A binder for this site faced a problem of mixed chemistry. Aromatic and aliphatic side chains lay among charged groups and exposed backbone, so covering the greasy parts risked taking water from polar atoms without offering them a new partner. The target was a DsbA family oxidoreductase from Sporomusaceae, and the binder was a 64-residue minibinder.

Target sequence: MRRSLRVVFDFACPYCYLLWGYVQELRRTAPVQLEWLPWEINPDLTLAGKVLQPGASGVSQPDQLGASLGLVPSARTVLSNTHQALAALEFAKDHGQGDAWLDAVFPAHFVDGQDIGQLPVLLQLAQEIGFDVQELEAALQAGRYDQRLLDNEAYCQEHQIEWVPTVLWGQEKLLEGVISFSVFKDTLKTLF

Starting binder sequence: RRRYRFRLLGIDLDVPMQEFQYLLFMLLQQAPPEQQRRAAAELREQFPDSPDVKFFVETVAENQ

Structure prediction before any mutation:
Amino acid sequence: MRRSLRVVFDFACPYCYLLWGYVQELRRTAPVQLEWLPWEINPDLTLAGKVLQPGASGVSQPDQLGASLGLVPSARTVLSNTHQALAALEFAKDHGQGDAWLDAVFPAHFVDGQDIGQLPVLLQLAQEIGFDVQELEAALQAGRYDQRLLDNEAYCQEHQIEWVPTVLWGQEKLLEGVISFSVFKDTLKTLF
Amino acid sequence: RRRYRFRLLGIDLDVPMQEFQYLLFMLLQQAPPEQQRRAAAELREQFPDSPDVKFFVETVAENQ
């Protein structure tokens, strides 16, 4: 039986976004089948998220260090809560649209600076890619996928997965953390 | 989730994993090479088992 390729990830993680970009690049020349498993990188973050602002009180510690070094803050203004975006991924998977959801949410967050913790943002993205918006909203408000997210957390704890991204081949940790594209590509070649 | 309590480039930090990744990503994108090299040396010493730090150190070395 063929083993499955899976990536443990969160939408808030910039290295997960980088890995998603690697997958898009490989897909230009070959089919790449993998499942993205939710892992909420900051489960203590409130639904409002954390505002990233240069210079003033409330400035994040990374931005304070950046300012002391003369660096420009990220265009992103909010560290988003990702719980609902990850629950919506599970909804999308049940409708055969998991990849479409990843392709909508990652750029919305990292390129467009949208707060993917906000339900109106998620529902707008869902409408743009043709989801049943009313069914998605009902599912999210009812917490329909919350148990699946908890089950993913339990799986990660059981298998000592403490980093995102983590690439799994079957139950084996193939890659832990972010890597170069060439290493990612070469690693995947060893599987086929 | 991990919290990171450390000193980097003379500044004390106490951040969750999400902000730690953000900091490393910002340093790779924007910091001058000398500050990247100093940060890499300090981070390697403090977090030898972190894949995020390993990637940071390797990327800084490749950009020399």

All structures and outcomes here were computed, and none was confirmed by experiment. Each design made one substitution in the parent, meaning the best binder up to that point.

## Design 1: R1Q

Arg1, in the binder's N-terminal loop, lay against the target's Trp39, Ile41 and Pro43, hydrogen-bonded to the Glu40 backbone and formed a salt bridge with Glu153. With glutamine there, predicted affinity was far lower, and the parent was kept. The variant could not be placed reliably on the target. Glutamine is shorter and neutral, so it probably could not reproduce arginine's combination of reach, flat surface and charge.

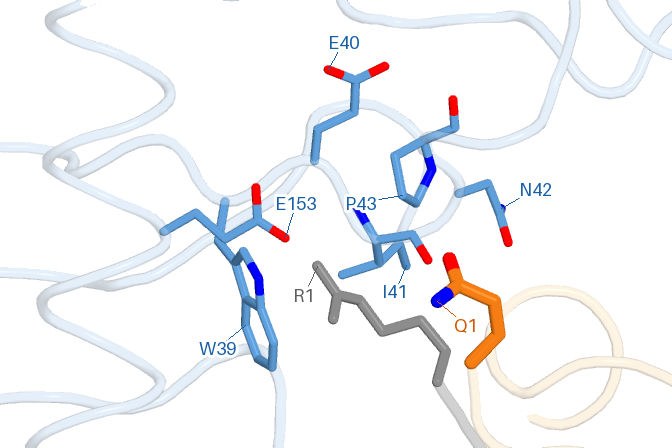
R1Q is shown with the old side chain in gray, the new one in orange, and target residues including Trp39, Glu40 and Glu153 in blue. Dashes in these pictures mark polar contacts in a single prediction; the text counts only contacts that most of the models share.

## Design 2: P16V

Pro16, in the binder's second strand just before helix 1, only grazed the target's Asn42. Valine was predicted to weaken binding and was not adopted. No dependable binding geometry emerged. So light a contact hardly explained the loss, but proline's ring restricts the backbone and may have helped position the following helix.

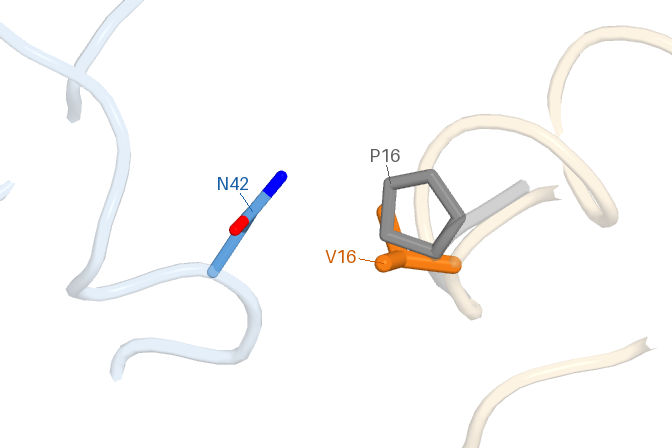
P16V is shown beside target Asn42.

## Design 3: Y4E

Tyr4, in the binder's first strand, had marginal contact with the target's Trp163. Predicted affinity decreased sharply with glutamate, so tyrosine stayed. The binder's placement became uncertain, which that contact alone did not explain. The aromatic ring may have supported the binder's own fold.

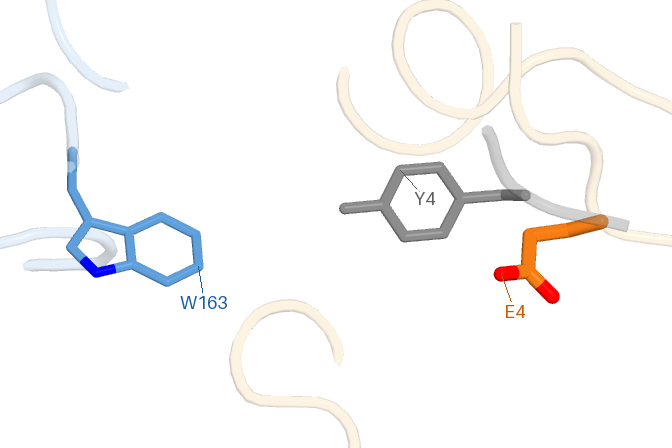
Y4E is shown beside target Trp163.

## Design 4: R1K

Lysine replaced the binder's Arg1, retaining a positive charge at the position that met the target's Trp39, Glu40, Ile41, Pro43 and Glu153. The design ranked far lower and was dropped. Its position on the target was unresolved. Charge alone was apparently insufficient: arginine's planar guanidinium can lie against a ring while donating hydrogen bonds in several directions, which lysine's compact amine does less well.

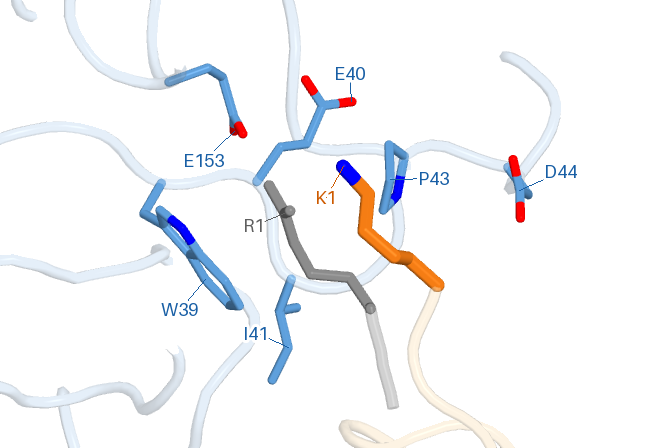
R1K is shown with the variant laid onto the parent's pose, near target Trp39, Glu40 and Glu153.

## Design 5: L27E

Leu27, in binder helix 1, brushed the target's Leu69 and Leu71. Glutamate was predicted to strengthen binding, and this design became the parent.

Glu27 hydrogen-bonded to the target's Ser57, and the pose shifted. The binder's Gln18 gained contact with target Ala12 and a hydrogen bond to the Ser80 backbone, while its Gln21 reached target Cys13. In exchange, binder Leu9 left target Leu69, and binder Leu13 and Asp14 lost their interactions with target Gln61. A little-used hydrophobic side chain had given way to a hydrogen-bond acceptor suited to a serine-rich loop, although the benefit may have come from the whole rearrangement.

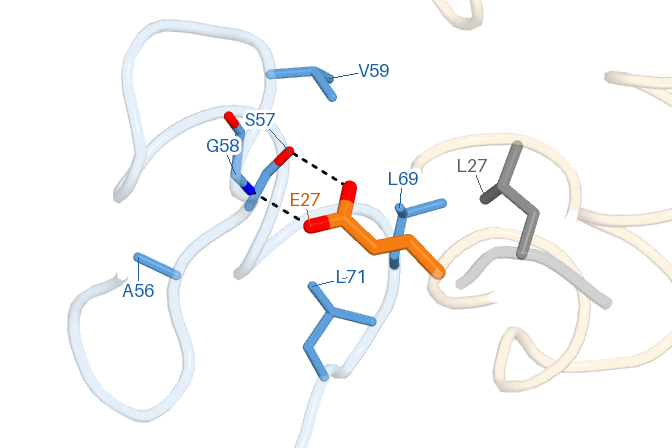
L27E is shown with the old binder laid onto the new pose, near target Ser57, Val59, Leu69 and Leu71.

## Design 6: R1G

In the new parent, binder Arg1 still covered the target's Trp39, Ile41 and Pro43 and bonded to Glu40 and Glu153. Changing it to glycine greatly decreased predicted affinity, and the parent stood. Gly1 only skimmed Ile41 and Pro43. The binder's Arg2 gained contact with target Glu162, including a hydrogen bond to its backbone, while binder Phe25 lost target Leu18. The neighboring arginine apparently could not compensate for the missing side chain.

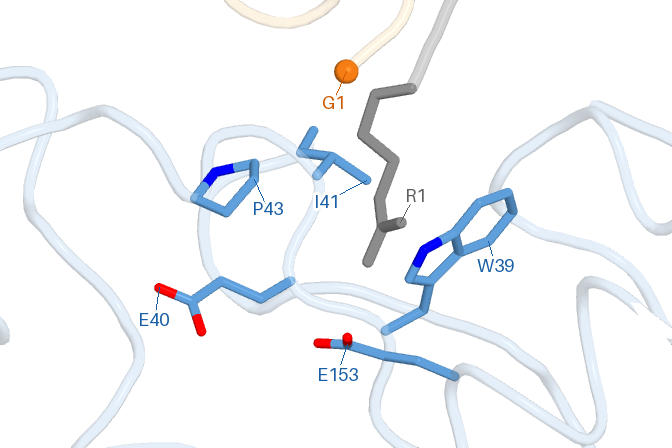
R1G is shown with target Trp39, Glu40, Ile41, Pro43 and Glu153.

## Design 7: L23Q

Leu23, in binder helix 1, rested on the target's Val59. The glutamine variant ranked much lower and was set aside. Gln23 found no consistent partner, the pose moved, and contacts were lost between binder Glu19 and target Lys50 and between binder Phe25 and target Leu18. Valine's side chain offers an amide nothing to bond with, so this position probably needed to be nonpolar.

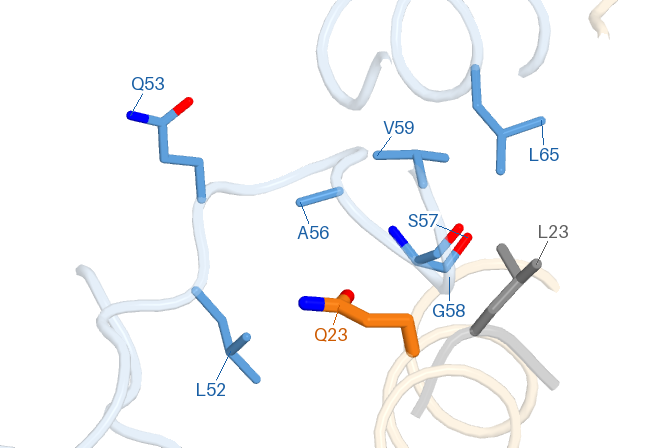
L23Q is shown near target Leu52, Ser57, Val59 and Leu65.

## Design 8: F25L

Phe25, also in binder helix 1, sat against the target's Pro14, Tyr15 and Leu18. Leucine was predicted to weaken binding severely, so it was not carried forward. The modelled complex had no trustworthy arrangement. Leucine is hydrophobic too, but its smaller, branched shape probably could not replace a flat ring against proline and tyrosine.

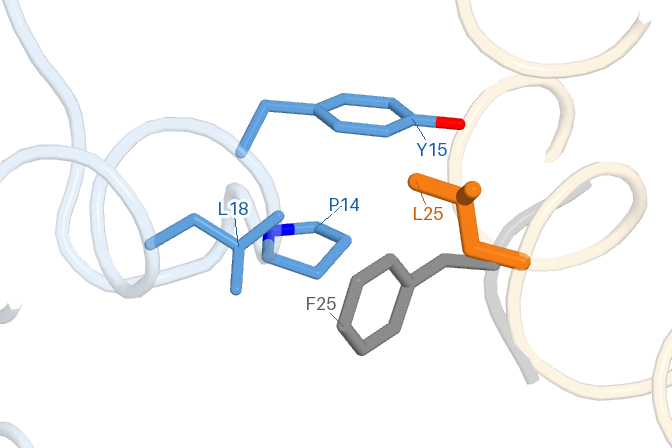
F25L is shown with the variant laid onto the parent's pose, beside target Pro14, Tyr15 and Leu18.

## Design 9: F25Y

Tyrosine added a hydroxyl to the binder's Phe25, the ring that touched target Pro14, Tyr15 and Leu18. Predicted affinity was much lower, and phenylalanine remained. Here too the binder's placement was unreliable. The hydroxyl may have crowded the patch or been buried without a partner. Together with the leucine result, this suggested a close fit to phenylalanine's shape.

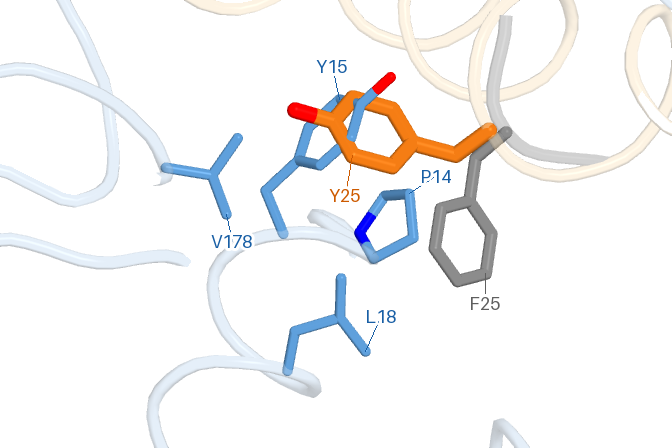
F25Y is shown with the variant laid onto the parent's pose, near target Pro14, Tyr15, Leu18 and Val178.

## Design 10: L13F

Leu13, in the binder's second strand, made only glancing contact with the target's Val59. With phenylalanine, predicted affinity increased, and the substitution joined L27E in the parent. Phe13 lay against both Ser57 and Val59. The binder's Ile11 also reached target Gly58, and its Leu28 reached Val59. The larger ring probably filled space that leucine had left open, helping the binder close around this loop.

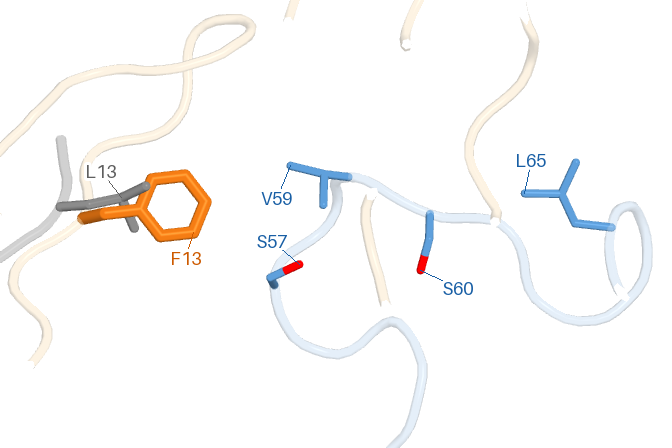
L13F is shown with target Ser57, Val59, Ser60 and Leu65.

## Design 11: P16T

Binder Pro16, still in light contact with target Asn42, became threonine. This design ranked far lower, leaving the parent unchanged. Thr16 touched Asn42 just as lightly, but the pose shifted. The binder's Phe13 gained target Leu65 and lost Ser57, while its Ile11 and Phe25 lost target Gly58 and Leu18, respectively. Since both valine and threonine fared poorly, proline's backbone constraint was a likelier explanation than side-chain polarity.

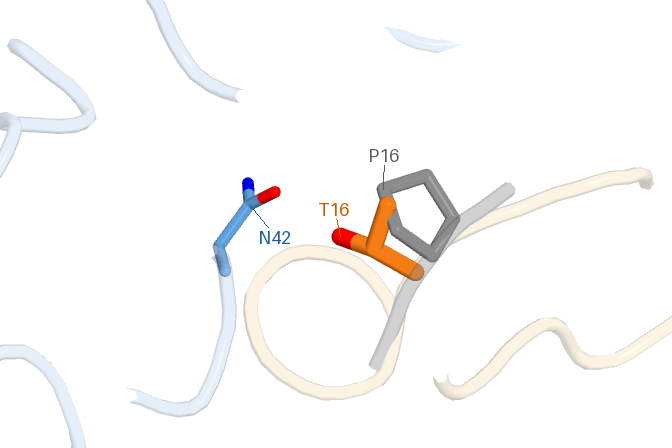
P16T is shown beside target Asn42.

## Design 12: Q18F

Gln18, near the start of binder helix 1, contacted the target's Ala12, Ile41 and Asn42 and hydrogen-bonded to Asn42 and the Ser80 backbone. Phenylalanine brought a large decrease in predicted affinity and was discarded. No credible pose was obtained. The ring cannot make those hydrogen bonds and was probably too bulky for this partly polar spot.

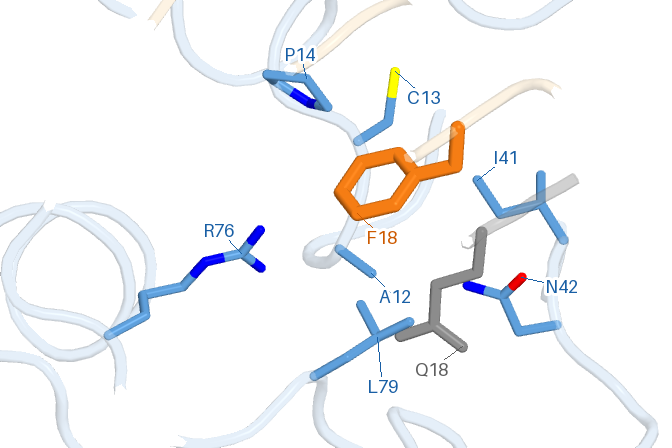
Q18F is shown near target Ala12, Ile41, Asn42 and Leu79.

## Design 13: R1K

Lysine was tried again at position 1, now alongside L27E and L13F. The parent's Arg1 still engaged target Trp39, Glu40, Ile41, Pro43 and Glu153. Predicted affinity was again far lower, so arginine was retained. Lys1 made no lasting contact with the target. The binder's Gln18 also lost its bond to the target's Ser80 backbone, and its Phe25 lost target Leu18. Gains elsewhere had apparently not relieved the need for arginine.

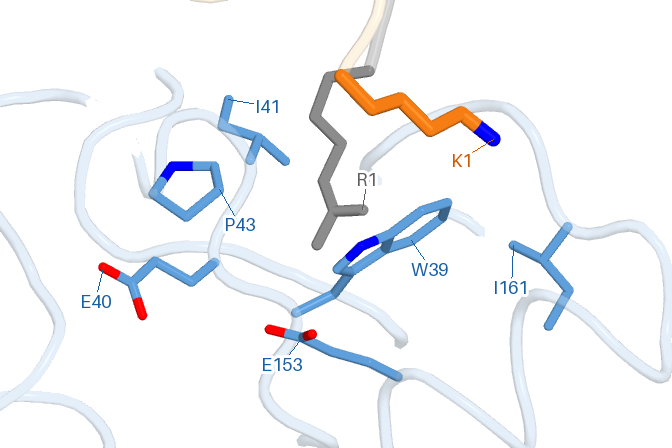
R1K is shown near target Trp39, Glu40, Glu153 and Ile161.

## Design 14: D52Y

Asp52, in binder helix 3, touched the target's Tyr15. The tyrosine variant ranked higher and became the parent. Tyr52 kept that contact, added Trp163 and hydrogen-bonded to the target's Val164 backbone. Aromatic side chains beside an available backbone group plausibly suited tyrosine, whose ring covers nonpolar surface while its hydroxyl supplies a polar partner.

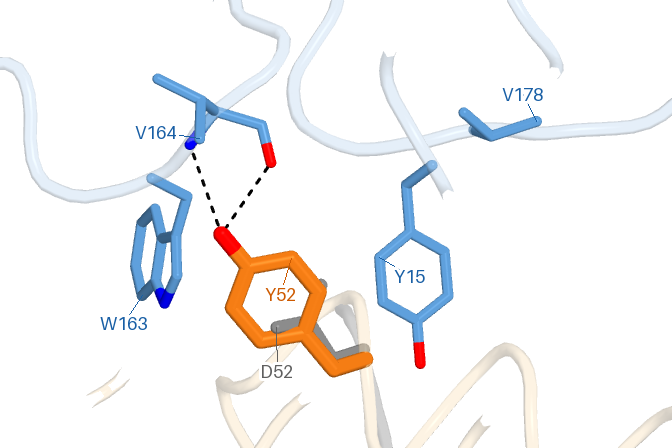
D52Y is shown with target Tyr15, Trp163, Val164 and Val178.

## Design 15: Q18E

Glutamate replaced the binder's Gln18, which contacted target Ala12, Ile41, Asn42 and Leu79 and hydrogen-bonded to Asn42 and the Ser80 backbone. Predicted affinity was essentially unchanged, and the parent was kept. Glu18 preserved the Ile41 and Leu79 contacts and the Asn42 bond but lost Ala12 and Ser80, while binder Tyr22 lost target Leu79. Unlike phenylalanine, glutamate retains glutamine's shape and can accept hydrogen bonds, which probably explained its tolerance. The Ser80 bond appeared dispensable.

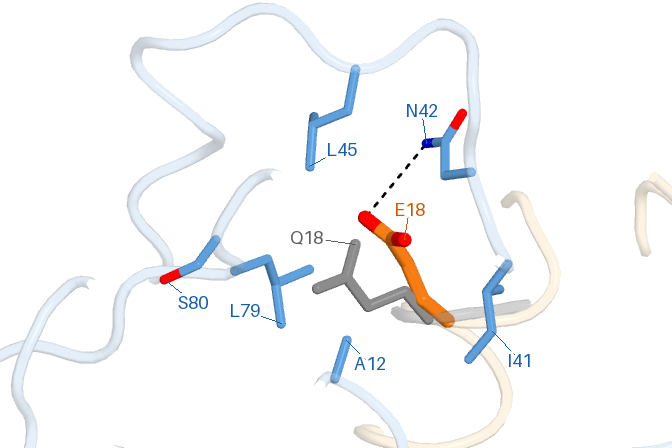
Q18E is shown near target Ile41, Asn42, Leu79 and Ser80.

## The final design

The best binder was design 14, carrying L27E, L13F and D52Y. It ranked far higher than the starting binder, and its interface was predicted with confidence.

Final binder sequence: RRRYRFRLLGIDFDVPMQEFQYLLFMELQQAPPEQQRRAAAELREQFPDSPYVKFFVETVAENQ

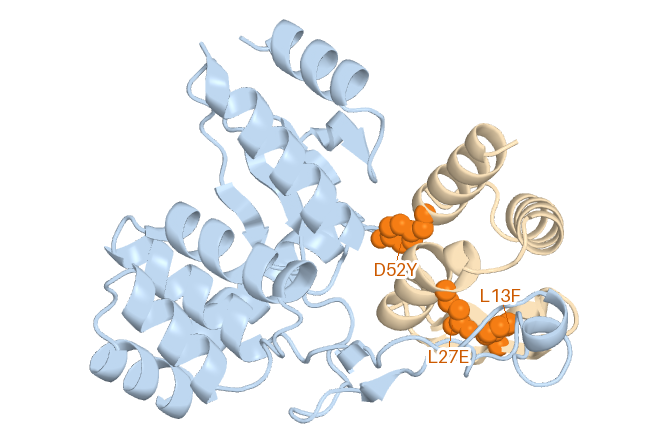
The final complex is shown with the target in pale blue, the binder in pale orange and the side chains that differ from the start as orange spheres.

## What the target asked of a binder

The predictions favored arginine at binder position 1, spanning the target's Trp39, Ile41, Pro43, Glu40 backbone and Glu153, and phenylalanine at 25, against target Pro14, Tyr15 and Leu18. Position 18 suited a polar side chain of glutamine's size that could bond to target Asn42. The target's Ser57 to Val59 loop favored phenylalanine at binder position 13, leucine at 23 and glutamate at 27, while its Tyr15, Trp163 and Val164 backbone favored tyrosine at 52. The binder's Met17, Glu19, Gln21, Tyr22, Pro51 and Phe55 also lined the modelled interface, but their preferences went untested.

The predictions argued against a polar group at 23, a bulky ring at 18, and even conservative replacements at 1 and 25. They also favored keeping Tyr4 and Pro16, probably for the binder's own structure. The predicted gains came where a side chain had little contact and its replacement matched nearby target chemistry, but sparse contact alone did not make a position safe to change.